# A helical minibinder on an ATP-dependent DNA ligase

The starting design was a 71-residue minibinder that laid its first and third helices against strands and loops of an ATP-dependent DNA ligase.

Target sequence, possibly a single domain: MLEEYEKKRDFAKTSEPPAGGSIKNSDKPVFVVQRHDASHLHYDFRLEIDGVLKSWAVPKQPPKKAGIKRLAIQTEDHPLEYADFEGEIPEGEYGAGKVEIWDKGTFELRKREEKEIVVTLEGGELKGDYVLIRTKYGTEGKGWLFFKKAD

Starting binder: QPYSEAQMKNIRRQFLEVVRQMAKEIKDPKTRARLEALVAEIERLIKTKKYGETYGPVARFMDVLEEYLAQ

Computed backbone of the complex, before any changes:
Amino acid sequence: MLEEYEKKRDFAKTSEPPAGGSIKNSDKPVFVVQRHDASHLHYDFRLEIDGVLKSWAVPKQPPKKAGIKRLAIQTEDHPLEYADFEGEIPEGEYGAGKVEIWDKGTFELRKREEKEIVVTLEGGELKGDYVLIRTKYGTEGKGWLFFKKAD
Amino acid sequence: QPYSEAQMKNIRRQFLEVVRQMAKEIKDPKTRARLEALVAEIERLIKTKKYGETYGPVARFMDVLEEYLAQ
């Protein structure tokens, strides 16, 4: 669950929270999109499912309208506290620069299957039905497509 | 994301493997050549440890593919 997150982090070198219990302020699960503004721009999309942030790395801004599909690589689960994380990554680490919340909100989980997650997002930038579809591509099922459903 | 170098490399290798596999399924020679050029760029960036620079050509790969599939 969170063991991989803890093993992959040197908490002495970052302001990232260690893994631990979190108390939600709302009955609805949260999503967050964090923007990494460093020598290379990318985004992380995270959904609160099963008490953790299920996470995907996305090379380009998540789409605000239908017809655009993003490639997304599933990464390790993150603790719920990470949903509020903003900060500076130190020089000498990967992605040195700013981490900012680009969008945050709640969602309704419409469908959750091994290869398909459908959510209704209620964020500031991302609103409506979104799909994550696991593809046959990549290794160990980490290659997904992320897109907004047509209205 | 404050990932270690090993984590950064693994994420980019995953993107590379996905796009490499997708390109092999494109039968149109012109589109396949464009996609394969982007795959080669991603591979070179990984080999030279320019991991962060890989996101650009991955995004461009998807733009080219979506344009082709919309025809």
């Amino acid at each position: 669950m969170l063991e991989e997150y803890e093993k992959k982090r040197d908490f002495a070198k970052t302001s990232e929270p260690p893994a631990g219990g979190s108390i939600k302020n709302s009955d609805k699960p949260v999503f967050v999109v964090q923007r990494h503004d460093a020598s290379h721009l990318h985004y992380d999309f995270r959904l609160e499912i099963d008490g953790v942030l299920k996470s995907w790395a996305v090379p380009k801004q998540p789409p605000k309208k239908a017809g655009i599909k993003r490639l997304a690589i599933q990464t390790e689960d993150h603790p719920l506290e990470y949903a509020d994380f903003e900060g500076e990554i130190p020089e000498g680490e990967y992605g040195a620069g700013k981490v900012e919340i680009w969008d945050k909100g709640t969602f309704e989980l419409r469908k959750r299957e091994e290869k398909e997650i459908v959510v209704t997002l209620e964020g500031g930038e991302l609103k409506g039905d979104y799909v994550l579809i696991r593809t046959k591509y990549g290794t160990e099922g980490k290659g997904w497509l992320f897109f907004k459903k047509a209205d | 994301q404050p990932y270690s170098e090993a984590q950064m490399k693994n994420i980019r290798r995953q993107f590379l493997e996905v796009v490499r596999q997708m390109a092999k399924e494109i039968k149109d020679p012109k589109t396949r050549a464009r996609l394969e050029a982007l795959v080669a760029e991603i591979e070179r960036l990984i080999k030279t440890k320019k991991y962060g620079e890989t996101y650009g050509p991955v995004a461009r790969f998807m733009d080219v593919l979506e344009e082709y599939l919309a025809q």

All structures and outcomes here were computed, and none was checked by experiment.

On helix 1, binder F15 sat against a hydrophobic patch of target A57, P59, L71, A72 and I73, while later turns followed the target loop around Y137. On helix 3, binder Y55 met target H42 and P59, and binder D63 formed a salt bridge with target K60. Each trial was compared with the parent sequence, the best design up to that point. All mutations were in the binder, and target residues are identified as such.

## The hydrophobic patch and its rim

Trial 1 combined P2->Q, F15->L and M22->W. Besides F15 on the patch, P2 had touched target I89, and M22 target Y137. The variant came out far behind in the prediction. It could not be placed reliably on the target. Leucine may have underfilled the patch, or tryptophan crowded the loop.

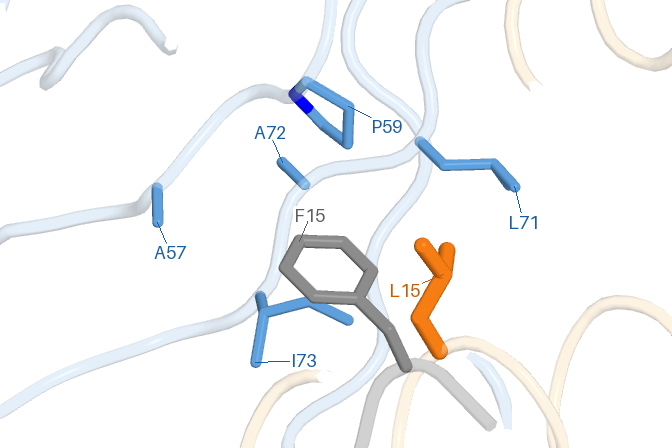
F15->L, with the old side chain in gray, the new in orange, and target A57, P59, L71, A72 and I73 in blue. The close-ups each come from a single predicted structure, whose polar contacts are dashed; a bond that most other predictions lack is treated as absent in the text.

In trial 2, I11->A shortened a side chain resting on target T75, and F15->D replaced the ring on the patch. The prediction put this pair far behind. Again no dependable placement emerged, plausibly because burying a carboxylate among nonpolar groups strips its water without offering a partner.

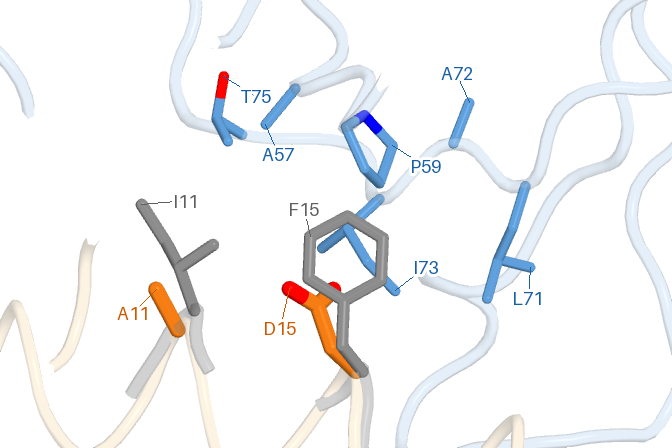
F15->D and I11->A, overlaid on the earlier pose near target P59, L71, I73 and T75.

Trial 3 paired Q1->F with Y55->P. Q1 had grazed target R9 and Y82, while Y55 lay against target H42 and P59. This design came out behind. F1 found target Y82 and F85, but P55 held no lasting contact, and binder F15 lost target A57. Proline removed an aromatic face and may also have distorted helix 3.

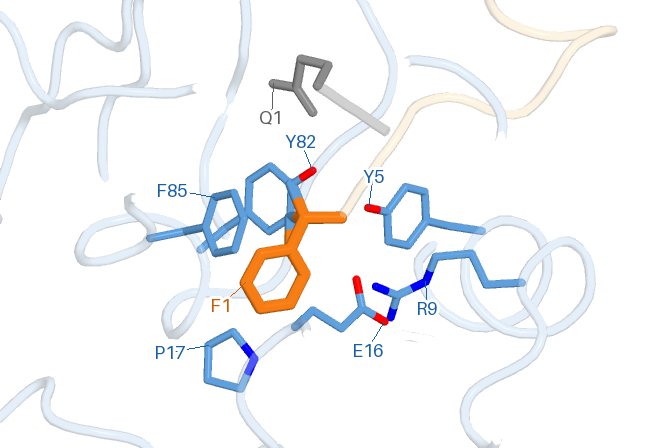
Q1->F near target R9, Y82 and F85, with the old binder overlaid on the new pose.

Trial 4 changed the same positions through Q1->R and Y55->H, adding Q7->H where glutamine had brushed target K8 and E76. It also fell behind the parent sequence. The binder shifted: H7 hydrogen-bonded to target E76 and H55 moved to target L41, while F15, V58 and E66 each lost a contact. New contacts near the binder's N-terminus apparently could not make up for the disturbed seating of the helices.

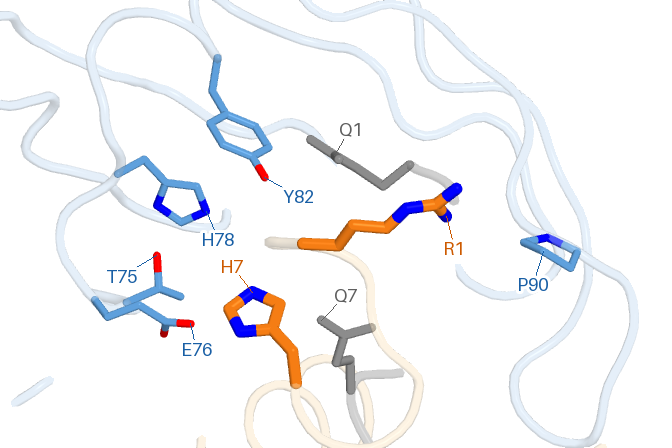
Q1->R and Q7->H near target E76 and Y82, with the old binder overlaid on the new pose.

## The flanking loops

Trial 5 introduced Q21->G and E66->N. Q21 had touched target Y137 and hydrogen-bonded to the backbone of target G138. E66 had leaned on target I68 and K69, bonding to the latter's backbone. The variant came out ahead in the prediction and became the parent sequence.

N66 kept the backbone bond and the contact with target I68, while G21 only skimmed the loop. Binder R13 and E17 gained hydrogen bonds to target T139, and R13 a salt bridge to target E140. Removing the glutamine may have let the loop settle against helix 1, though neither mutation was tested alone.

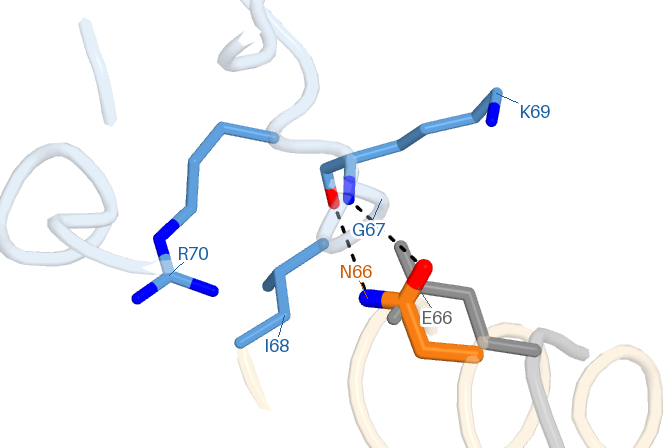
E66->N beside target G67, I68, K69 and R70.

Trial 6 made Y3->I and E17->M, replacing a ring against target E76 and Y94 and a carboxylate bonded to target T139. The result was about level, and the parent sequence stayed. I3 made only glancing contacts, M17 lay along target G138 and T139, and binder R13 lost its links to the loop. Nonpolar packing may have offset the missing polar bonds.

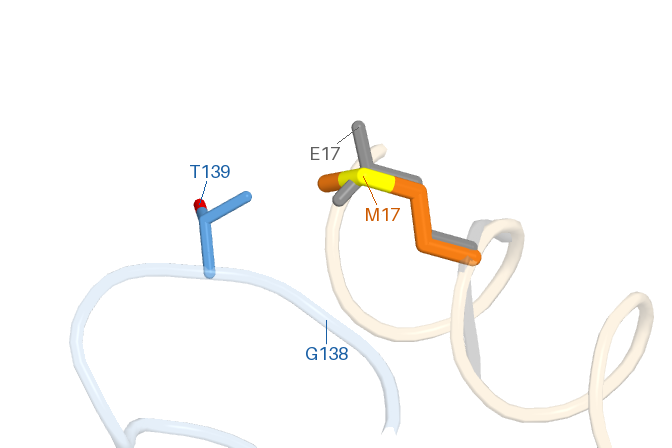
E17->M beside target G138 and T139.

In trial 7, M8->E, E17->K and V18->I altered residues that had touched, respectively, target Y94, target T139, and target L71 and Y137. The combination finished behind. E8 and I18 kept those partners, but K17 rested on target T139 without hydrogen bonds, and binder R13 again let go of the loop. Since trial 6 tolerated similar losses, the added positive charge near binder R13 is one possible cause.

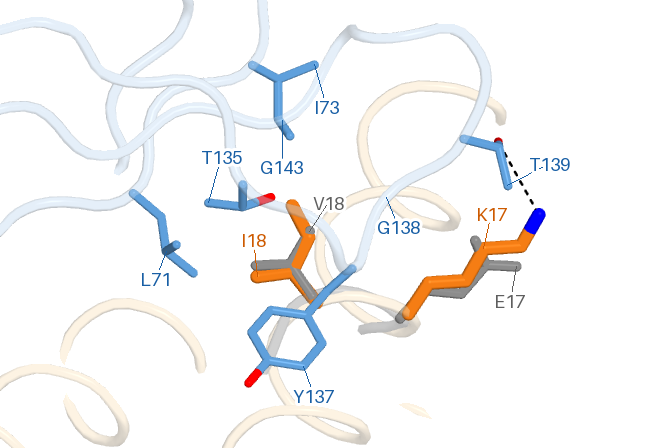
V18->I and E17->K near target L71, Y137, G138 and T139.

Trial 8 brought together F15->Y on the patch, E17->A at the contact with target T139, and N66->V beside target I68 and K69. It trailed the parent sequence by a wide margin. With no trustworthy pose, contacts could not explain why, although tyrosine's hydroxyl may have been hard to accommodate on a nonpolar surface.

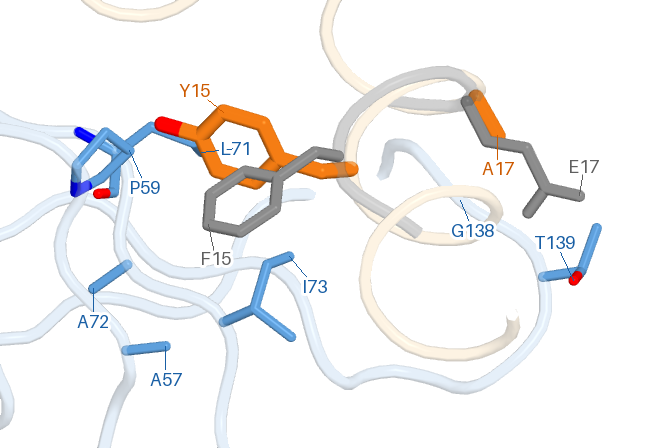
F15->Y and E17->A, overlaid on the earlier pose near target P59, L71, I73 and T139.

## The binder's N-terminal segment and the histidine rim

Trial 9 carried Y3->F, I11->L and R12->Q. Y3 had contacted target E76 and Y94, I11 had touched target T75, and R12 had hydrogen-bonded to target Y94. This design came out ahead, and all three mutations passed into the parent sequence. L11 now reached target A57 and I73, while F3, Q12 and M8 had no persistent partners. Leucine may have complemented F15 on the patch, or releasing target Y94 may have eased the fit; the contacts did not settle which.

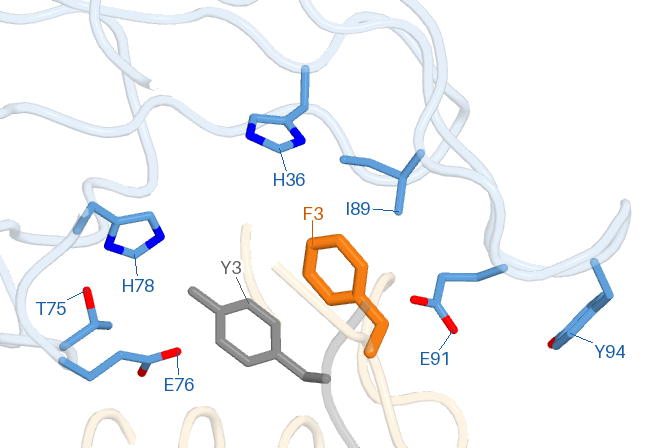
Y3->F near target T75, E76 and Y94.

In trial 10, F3->Y restored a hydroxyl to a disengaged residue, and Y55->W enlarged the ring on target H42 and P59. The prediction was essentially unchanged, so neither was kept. Y3 touched the target only lightly, while W55 retained both partners and added target H40 and A57. The rim seemed to have room for a larger aromatic without needing one.

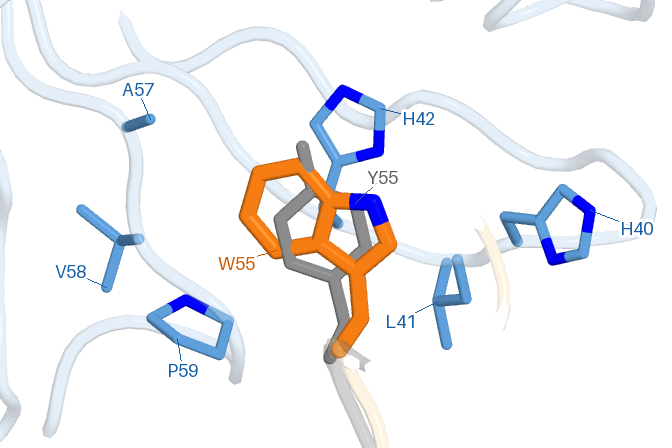
Y55->W against target H40, H42, A57 and P59.

Trial 11 applied M8->E to a residue with no stable partner and L11->I to the one on target A57 and I73. It roughly tied with the parent sequence, which was retained. E8 met target Y94, I11 lay on target I73 and T75, and the binder's first three residues gained contacts. Either branched side chain apparently served at position 11, which cautions against crediting leucine alone for trial 9.

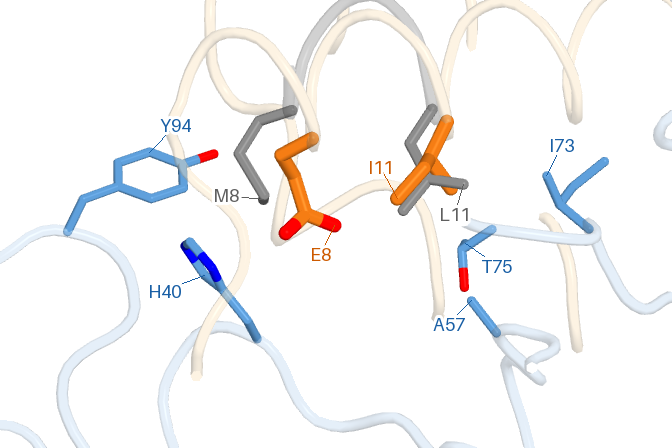
L11->I and M8->E near target A57, I73, T75 and Y94.

Trial 12 exchanged two rings, with F15->M on the patch and Y55->D at target H42 and P59. The variant landed far behind. M15 reached only target I73, D55 hydrogen-bonded to target H40, and binder A59, M62 and N66 each lost a contact. One polar bond was probably poor compensation for two broad packing surfaces.

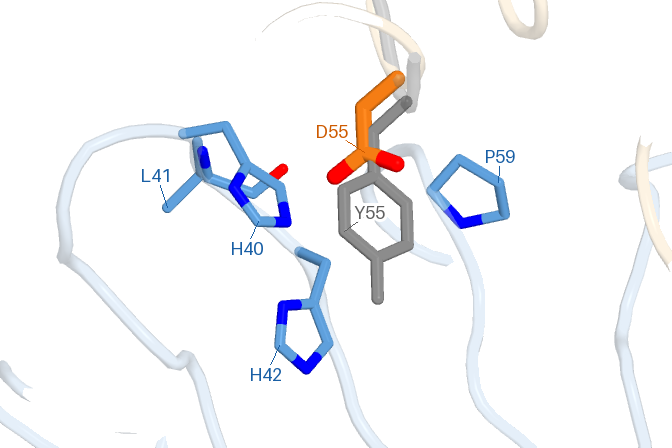
Y55->D near target H40, H42 and P59.

Trial 13 combined F3->Y, L11->I and Y55->W. F3 had been unengaged, L11 on target A57 and I73, and Y55 on target H42 and P59. Neither ahead nor behind to any clear degree, it was set aside. Y3 hydrogen-bonded to target D44, I11 touched target I73 and T75, and W55 spread along the rim, while binder F15 lost target A57. Extra peripheral contacts again seemed to add little.

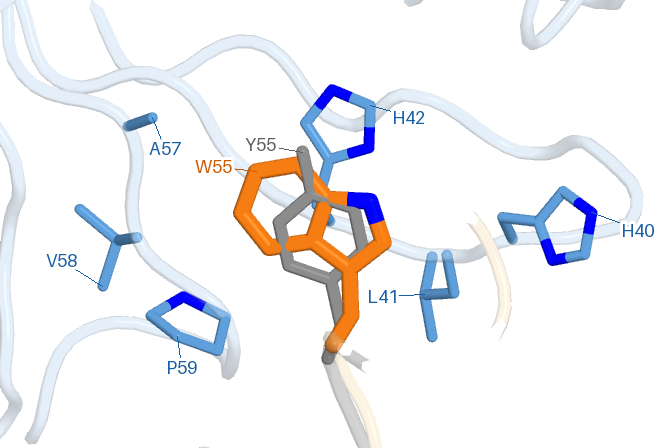
Y55->W among target H40, H42, A57, V58 and P59.

## Between the strand face and the Y137 loop

Trial 14 tested Q14->I and M62->Y. Q14 had lain against target I73 and K142, and M62 against target K69 and L71. The pair came out far behind in the prediction. The binder took a different pose, with I14 at target K69 and Y62 reaching target Y137, G143 and the backbone of W144. A rigid ring may not have fitted where flexible methionine had, though losing the glutamine could also have mattered.

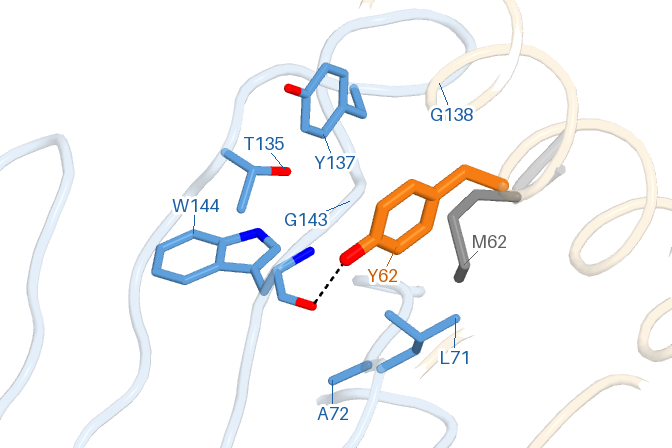
M62->Y near target L71, Y137, G143 and W144, with the old binder overlaid on the new pose.

Trial 15 repeated M8->E and L11->I, adding V18->I where valine had touched target L71 and Y137. It drew about even and was not carried forward. I18 kept both partners, and E8 hydrogen-bonded to target H40. The resemblance to trial 11 suggested that the extra carbon at position 18 was tolerated, making E17->K the likelier liability in trial 7, albeit on a different parent sequence.

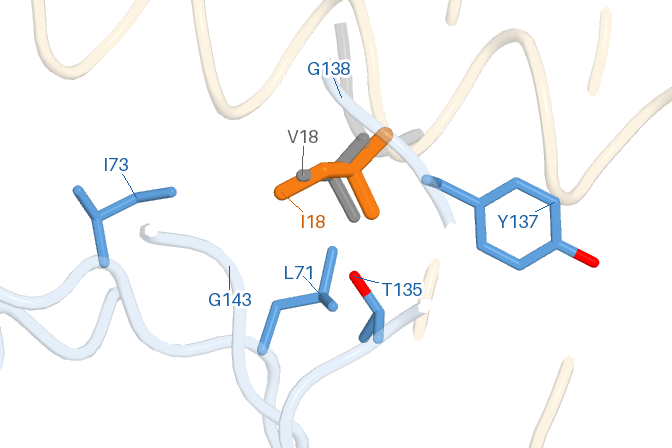
V18->I near target L71, I73 and Y137.

Trial 16 joined F15->L on the patch with M22->L at target Y137. The prediction left it far behind. L22 kept its partner, but L15 touched only target I73. Binder L11 and Q14 lost contacts with the patch, and E25 lost its salt bridge to target K136. Leucine was probably too small to span the surface that phenylalanine had covered.

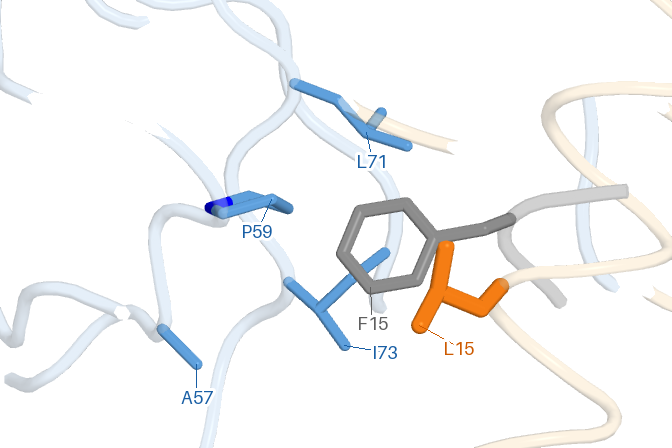
F15->L against target A57, P59, L71 and I73.

## The interface as a whole

The best design came from trial 9. Carrying Y3->F, I11->L, R12->Q, Q21->G and E66->N, it came out far ahead of the starting design, with a confidently predicted interface.

Final binder: QPFSEAQMKNLQRQFLEVVRGMAKEIKDPKTRARLEALVAEIERLIKTKKYGETYGPVARFMDVLNEYLAQ

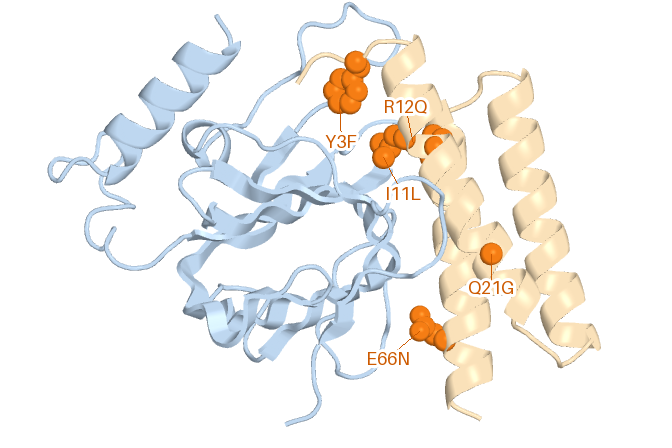
The final complex, with the target in pale blue, the binder in pale orange, and side chains that differ from the start as orange spheres.

The predictions favor phenylalanine at binder position 15, spanning target A57, P59, L71 and I73. Every variant with leucine, methionine, aspartate or tyrosine there fell far behind, although each carried other mutations. They also favor a large aromatic at 55, tyrosine or tryptophan, against target H42 and P59. Aliphatic residues complete the packing: leucine or isoleucine at 11, valine or isoleucine at 18, and methionine at 62.

At the edges, the favored binder pairs G21 with N66 and keeps E25 and D63 opposite target K136 and K60. The predictions argue against proline, histidine or aspartate at 55, probably lysine at 17, and the combination of I14 with Y62. They reward keeping both helices seated on the hydrophobic patch more than adding contacts at the binder's N-terminus.